# Design review: a minibinder against nicotinate-nucleotide adenylyltransferase

The binder covered a surface of loops and helices on nicotinate-nucleotide adenylyltransferase from Actinomycetota, where hydrophobic side chains lay among polar and charged ones. Nothing was tested at the bench, and all structures and binding outcomes here were computed.

Target sequence: MRTAVYPGSFNPPTVAHLEISRAVKAHCHIDNIVWSVSQIALGKEGVTTPRFRDRLTVLEQVASDYEWLQVTVTNAQLLADIASGYDLLVMGADKWHQIHDPVFYDDDPVLRDEALSNLPQVAIAPREPFNAPADLVLPIPENLVSVSSTSARGGMTSMMLEPARRFDELSGAWTDPERYETWLTQEN

Starting binder, 63 residues: MTEEEEATDPQYAHVMRRLAEIVREGRPLSARRLEFLRRVGEENLDVFGLDDDDLEALREELA

Structure prediction before any mutation:
């Protein structure tokens, strides 16, 4: 059994996240996908509505529809630590460029090289304008390359996976933070 | 990258805390670290969970 880890915020989870997961299964001989969500305490929550528990509940609802999909929470900070024990690491092309910058490794290129050497096999979702090694890039339908959580939060709710779209409609979780705060007070 | 993924990315938060530590110790930031801080920008400093002393230190460094 081969398992890939896909780190991300999934805020909201989108049709692109799901199709990337399917592409990994089809092209990389992967049986199961784990969406790995970081639980890092933030001092400002204005850009991260809904609250973590509500986001996680929605992610578990998405995973319940697919026997090959699981959600896990991690406190690990480095991709090599998040990916430890998995056969493959999924990332976007933007993240691929980020992880090569020594600034993320105490400003030390030697530490960067060491961390990168510890990664498992990598599969890369295309993301303009970033390039990546062609043999690592997943074949994703062109119409999904522009799908993003940011666009979904901006009002393009058709990009959201159904459980997220339903919760957003109910509460405003992603598209209407003011309504979401009101919704939270009415839960009690 | 200036998307929600940067704001919740643990690597970004870790770098920001380290930069604040260096500045508060009175040590200079390397050119690479200064460029990183400038790309983040003063208007985005408050999304990384920094305490008030860290925020003040980085804001002064950008001034």
């Amino acid at each position: 059994m081969r398992t890939a880890v896909y780190p991300g915020s999934f805020n909201p989870p989108t049709v692109a996240h799901l199709e990337i997961s399917r592409a990994v299964k089809a092209h990389c001989h992967i049986d199961n996908i784990v969406w790995s969500v970081s639980q890092i305490a933030l001092g400002k929550e204005g850009v991260t509505t809904p609250r973590f528990r509500d986001r996680l509940t929605v992610l578990e609802q998405v995973a319940s529809d697919y026997e090959w999909l699981q959600v896990t929470v991690t406190n690990a900070q480095l991709l090599a630590d998040i990916a430890s024990g998995y056969d493959l690491l999924v990332m976007g092309a933007d993240k691929w460029h980020q992880i090569h910058d020594p600034v993320f490794y105490d400003d030390d290129p030697v530490l960067r090289d060491e961390a990168l050497s510890n990664l498992p096999q990598v599969a890369i979702a295309p993301r303009e304008p970033f390039n990546a090694p062609a043999d690592l890039v997943l074949p994703i339908p062109e119409n999904l390359v522009s799908v993003s959580s940011t666009s979904a939060r901006g009002g393009m709710t058709s990009m959201m996976l159904e459980p997220a779209r339903r919760f957003d409609e109910l509460s405003g979780a992603w598209t209407d933070p003011e309504r979401y705060e009101t919704w939270l007070t009415q839960e009690n | 990258m200036t998307e929600e993924e940067e704001a919740t990315d643990p690597q970004y938060a870790h770098v920001m805390r380290r930069l604040a530590e260096i500045v508060r110790e009175g040590r200079p930031l390397s050119a690479r670290r200064l460029e990183f801080l400038r790309r983040v920008g003063e208007e985005n400093l408050d999304v990384f969970g920094l305490d008030d002393d860290d925020l003040e230190a980085l804001r002064e460094e950008l001034a």

Initially, the binder's first helix lay against target S9, N11 and L42, its second ran from target I40 and Q77 to F104, and its third covered target D101 to D107. Each candidate was made from the best design so far, called the template.

## Candidate 1: E to R at position 3, T to E at 8, S to T at 30, R to Q at 33

Against the target, this form was predicted to perform better than the starting template. In the first helix, binder T8 had rested on target L42, whereas E8 hydrogen-bonded to target S9 and N11 and paired with R55, plausibly a good setting for a carboxylate. Binder R3 only grazed target V47. Binder T30 kept the hydrogen bond to target D107 and added packing, while Q33 gave up a salt bridge to target D106. All four mutations were carried forward, their separate effects unknown.

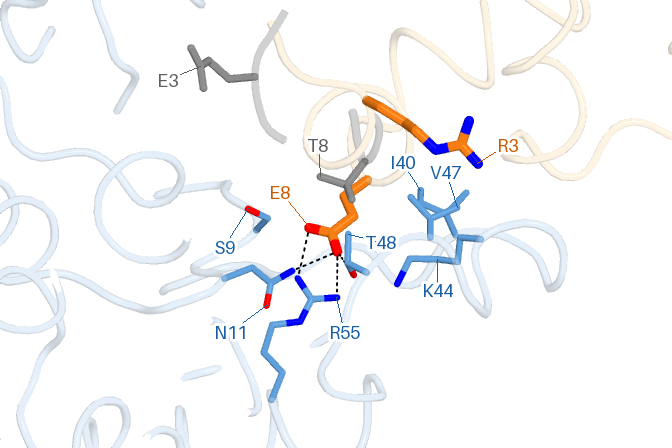
T to E at position 8 and E to R at 3, with old side chains gray, new ones orange, and target residues including S9, N11 and R55 blue. Throughout, dashed lines are the polar contacts of just the one model drawn; some don't hold up in repeat predictions, and the text doesn't count them.

## Candidate 2: A to E at position 7, E to V at 8, H to R at 14, F to E at 36

Against the template, these mutations were predicted to leave a far poorer binder. Binder V8 traded glutamate's polar bonds for contact with target I40 and L42. In the third helix, E36 lost the ring's contact with target F104 and brought negative charge near target D101, probably a repulsion. The binder shifted, with E7 meeting target S9 and R14 still on target L78.

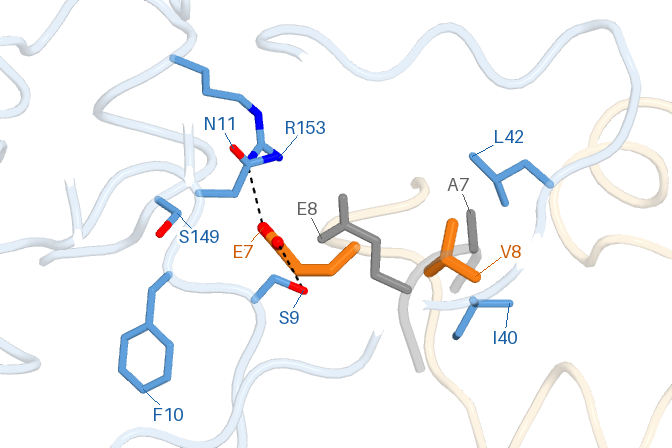
E to V at position 8 and A to E at 7, near target S9, I40 and L42.

## Candidate 3: E to V at position 8, P to A at 10, Q to D at 11, L to A at 62

This set, compared with the template, was predicted to reduce affinity sharply. Binder V8 again lacked the polar bonds, and A10 kept target Q77 but lost S38 and I40. A new salt bridge from binder D11 to target K95 apparently could not compensate. Position 62 stayed off the interface.

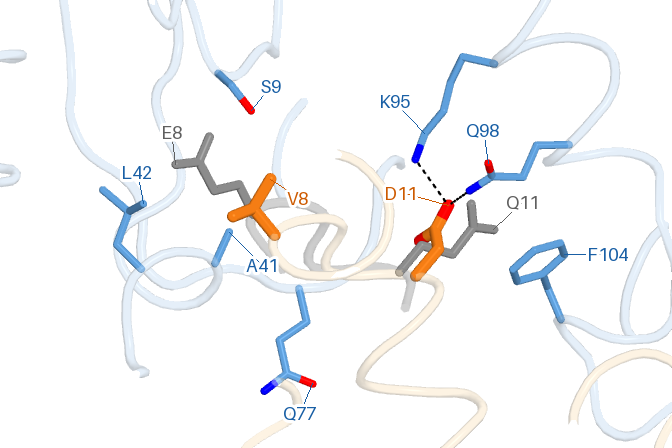
Q to D at position 11 and E to V at 8, near target S9, K95 and Q98.

## Candidate 4: Y to H at position 12, L to I at 55

The form with both mutations outperformed the template in the predictions. In the second helix, binder H12 kept tyrosine's contact with target F104 and added a hydrogen bond to Q98. Neighbouring Q11 gained contact with target L78 and a hydrogen bond to the L79 backbone, so the smaller ring may have let the helix settle. Binder I55 made no lasting target contact, though an indirect contribution remained possible. Both entered the template.

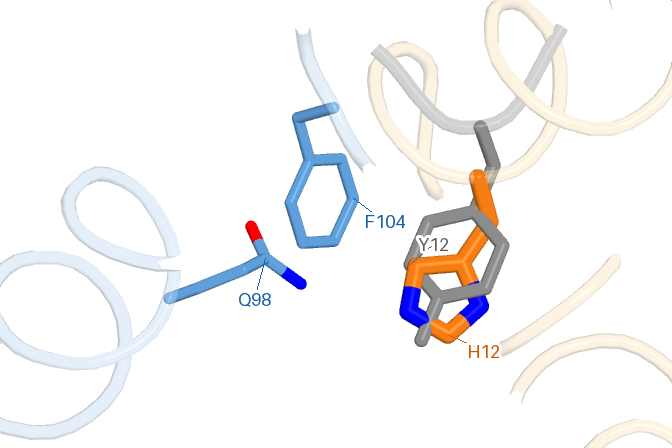
Y to H at position 12, beside target Q98 and F104.

## Candidate 5: E to W at position 8, D to S at 46

Relative to the template, this pair was expected to make a much poorer binder. Binder E8 had hydrogen-bonded to target S9, N11 and T48, but bulky W8 merely brushed L42. In the binder's loop, S46 lost aspartate's salt bridge to target K44. Removing both acidic anchors probably explained why the binder moved.

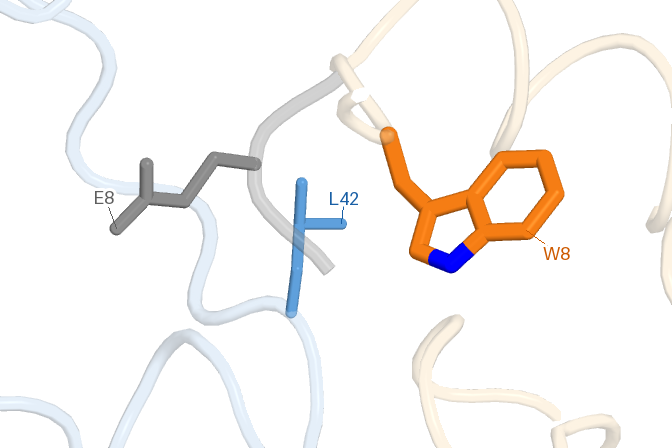
E to W at position 8 near target L42, with the old binder laid onto the new pose.

## Candidate 6: A to S at position 13, R to I at 32

Compared with the template, these mutations were predicted to lower affinity greatly. In the third helix, binder I32 still touched target V103 and D107 but could not form arginine's salt bridge. Binder S13 gained a hydrogen bond to target K44, while Q11 lost its hold on target L78, L79 and Q98. Either loss could have mattered.

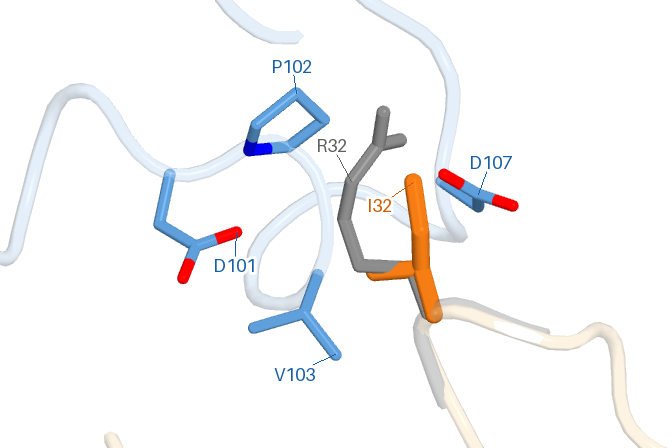
R to I at position 32, beside target D101, P102, V103 and D107.

## Candidate 7: A to D at position 7, P to Y at 10, T to Y at 30, Q to K at 33

This form was modelled as performing far worse than the template. Binder A7 had touched target V47, P10 had nestled against target S38, I40 and Q77, and T30 and Q33 had met target D107. The tyrosines may have been too bulky, but the variant could not be placed reliably, leaving its contacts unknown.

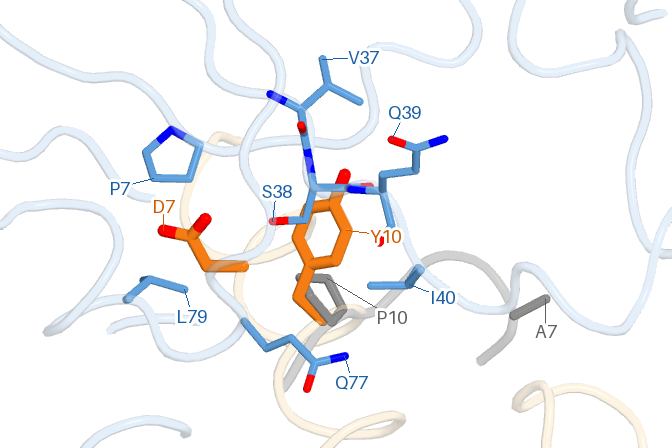
P to Y at position 10 and A to D at 7, overlaid on the earlier pose near target S38, I40 and Q77.

## Candidate 8: R to K at position 3, R to L at 17, F to M at 36, F to I at 48

Against the template, this set was predicted to yield a far weaker binder. It removed binder R17, which had hydrogen-bonded to target Q77, and the F36 ring, which had lain on target V103 and F104. Binder R3 had sat near the like-charged target K44, and F48 had skimmed target A41. No dependable arrangement emerged, so the cause stayed unresolved.

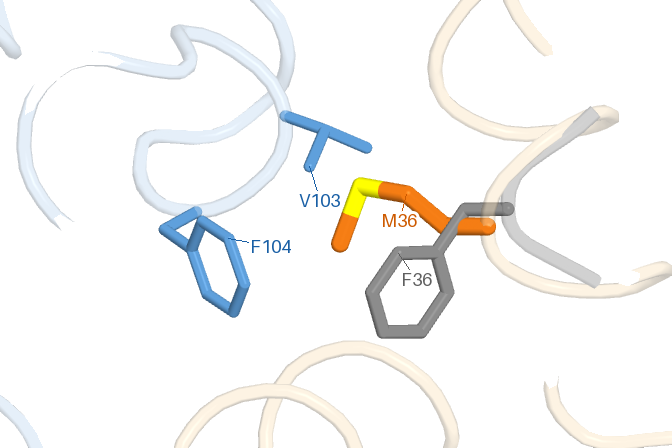
F to M at position 36, overlaid on the earlier pose beside target V103 and F104.

## Candidate 9: Q to M at position 11, H to Y at 12, P to E at 28, R to Q at 38

These mutations were predicted to reduce affinity relative to the template. Binder M11 lay against target I99 and F104 but lost glutamine's hydrogen bonds to Q98 and the L79 backbone, suggesting that hydrophobic contact was an inadequate substitute. Binder Y12 also lacked the bond to target Q98. Positions 28 and 38 stayed clear of the target.

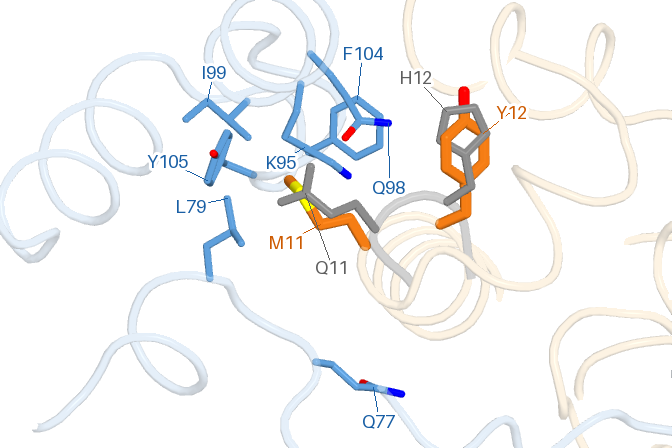
Q to M at position 11 and H to Y at 12, near target L79, Q98, I99 and F104.

## Candidate 10: E to L at position 6, R to E at 39

Against the target, this form was computed to do better than the template. Neither binder position, in the first and third helices respectively, held a stable target contact before or after. Elsewhere, binder D9 and H12 lost hydrogen bonds to target Q98, so the contacts did not explain the gain. Both mutations were carried forward.

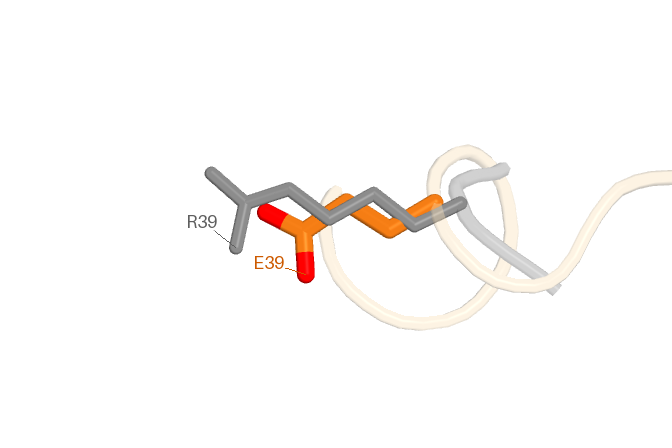
R to E at position 39, with no target residue close enough to draw.

## Candidate 11: R to K at position 32, Q to N at 33

Set against the template, this pair was predicted to leave a much poorer binder. Binder R32 had paired with target D101 and leaned on V103 and D107, whereas K32 scarcely reached D107. Binder N33 gained a hydrogen bond to that aspartate. Lysine preserved the charge, so arginine's reach and broad guanidinium group may have been what counted.

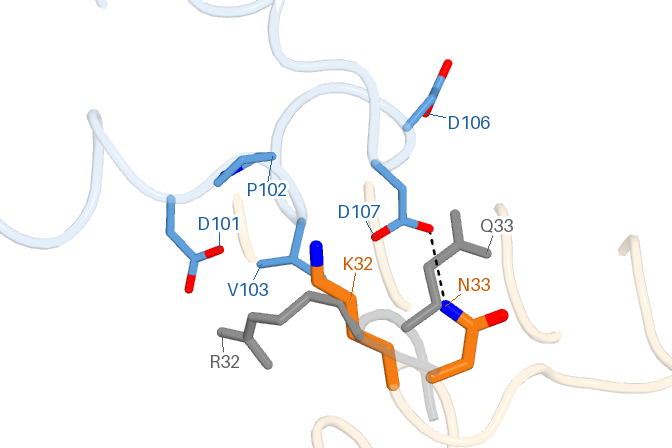
R to K at position 32 and Q to N at 33, near target D101, V103 and D107.

## Candidate 12: R to I at position 32, F to Y at 36

Compared with the template, these mutations were expected to weaken affinity. Binder I32 kept its packing but lost the salt bridge to target D101. Binder Y36 retained target V103 and lost F104, perhaps because its hydroxyl suited this hydrophobic patch poorly.

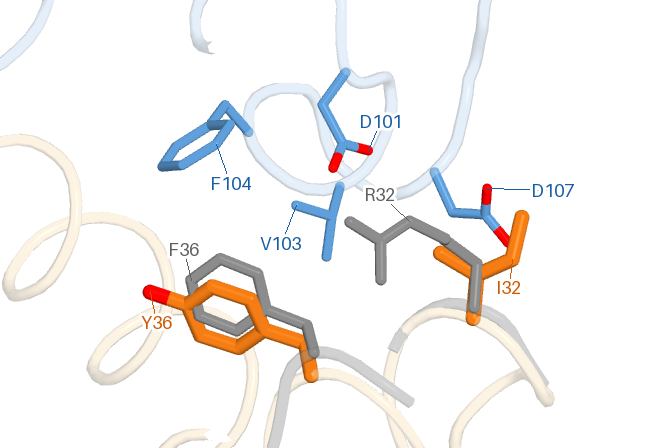
R to I at position 32 and F to Y at 36, near target D101, V103 and F104.

## Candidate 13: H to Y at position 12, V to A at 47

This form was predicted to perform on a par with the template, which was retained. Binder Y12 touched target F104, as histidine had, and also Q98. The shorter binder A47 loosened the loop's contact with the target's own V47. Both positions seemed tolerant of these changes, unless opposing effects cancelled.

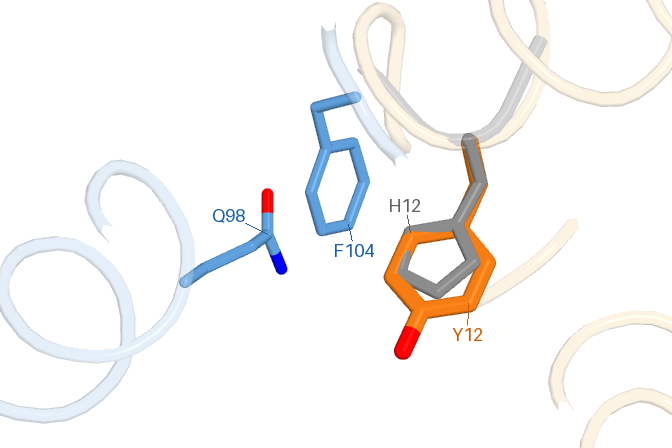
H to Y at position 12, beside target Q98 and F104.

## Candidate 14: A to N at position 13, T to V at 30, F to T at 36, V to T at 47

Against the template, this set was modelled as giving a far poorer binder. Binder T36 hardly reached target V103 and lost F104, probably leaving that patch underfilled. Binder V30 lacked the hydroxyl that had bonded to target D107. Binder N13 gained contacts with target I40 and Q77, and T47 stayed on target V47.

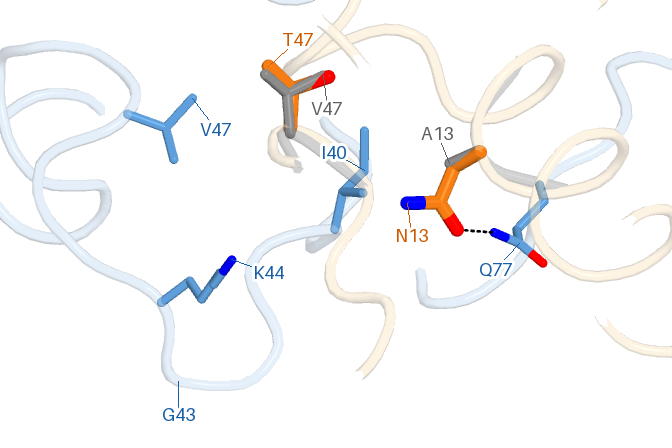
A to N at position 13 and V to T at 47, near target I40, V47 and Q77.

## Candidate 15: Q to N at position 33, G to L at 49

This pair was predicted to cut affinity far below the template's. Binder Q33 had rested on target D107, and G49 had skirted target A41, L42 and G43. Leucine might have crowded that approach or strained the binder's loop, but the modelled placement was too uncertain to tell.

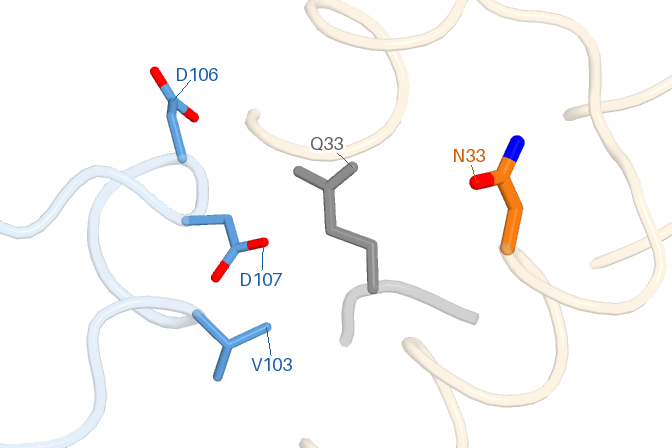
Q to N at position 33, overlaid on the earlier pose near target V103, D106 and D107.

## Candidate 16: D to E at position 9, Q to F at 11

The form with these mutations was predicted to fare worse than the template. Binder E9 preserved the salt bridge to target K95. Binder F11 contacted target L78, I99, F104 and Y105 but could not make glutamine's hydrogen bonds, and binder E8 lost its bonds to target S9 and N11. As with methionine, packing apparently failed to replace polar bonding.

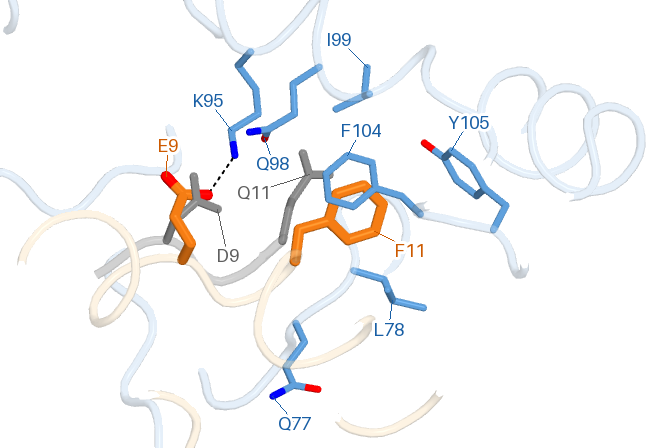
Q to F at position 11 and D to E at 9, near target L78, K95, I99 and F104.

## Candidate 17: D to Y at position 9, A to N at 13, V to F at 15, R to Q at 17

Relative to the template, these mutations were expected to leave a far weaker binder. Binder Y9 exchanged the salt bridge to target K95 for packing and a hydrogen bond to target D94. Binder N13 bonded to the target's I40 backbone, F15 added target V103, and Q17 remained marginal. The lost charge pair, along with binder E8's lost bond to target S9, may have outweighed the additions.

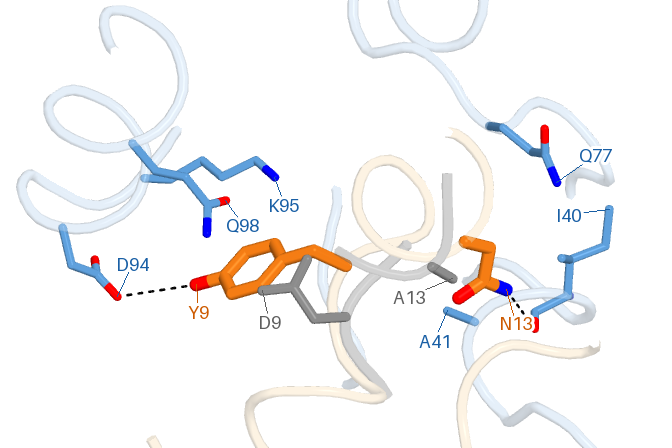
D to Y at position 9 and A to N at 13, near target I40, D94 and K95.

## Candidate 18: P to W at position 10, A to S at 13

This pair, compared with the template, was predicted to reduce affinity. Binder W10 spread over target P7, S38, Q77, L79 and I82, while S13 only grazed target A41. Binder Q11 lost target L78 and L79, suggesting that the large ring gained its contacts at its neighbour's expense.

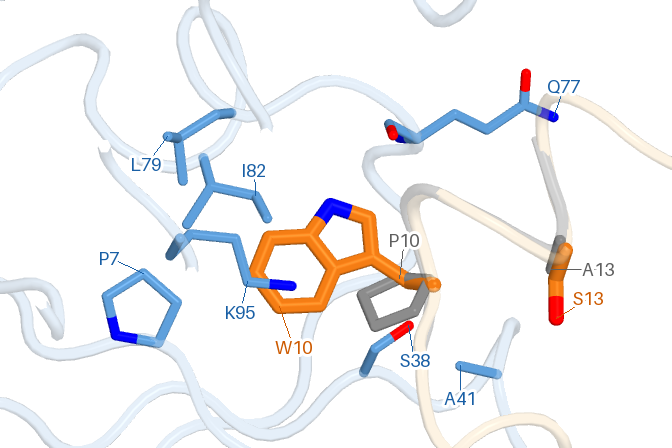
P to W at position 10 and A to S at 13, near target S38, Q77 and L79.

## The resulting design and the target's preferences

Candidate 10 was the best overall, predicted to bind far better than the start, with a confidently modelled interface. It combined its own mutations with those of candidates 1 and 4.

Final sequence: MTREELAEDPQHAHVMRRLAEIVREGRPLTARQLEFLREVGEENLDVFGLDDDDIEALREELA

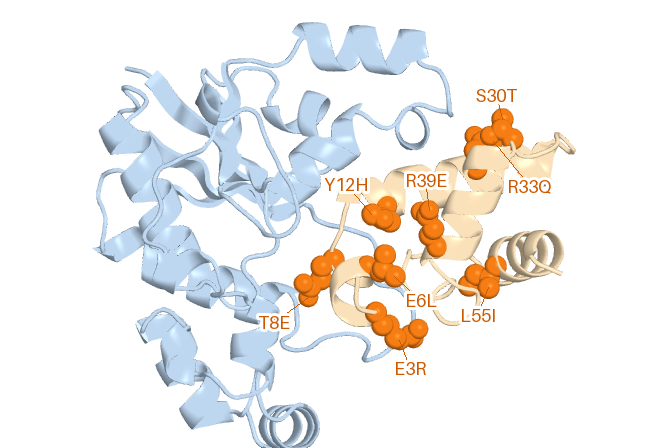
The final complex, with the target pale blue, the binder pale orange, and side chains that differ from the start as orange spheres.

Because mutations always came in groups, preferences at single positions remained inferences. The predictions favored acidic residues where the binder's first helix ended: glutamate at 8 for target S9, N11 and a nearby arginine (R153 in the final design), and a carboxylate at 9 for target K95. In the second helix they favored compact proline at 10 against target S38, I40 and Q77, glutamine at 11 bonding to target Q98 and the L79 backbone, and histidine or tyrosine at 12 on target F104.

Further along the binder, they favored threonine at 30 for target D107, arginine at 32 between target D101 and D107, phenylalanine at 36 on target V103 and F104, and aspartate at 46 for target K44. They disfavored designs with hydrophobic residues at binder positions 8 or 11, replacements for P10, R32 or F36 (even lysine for R32 or tyrosine for F36), or added bulk that cost existing hydrogen bonds and salt bridges.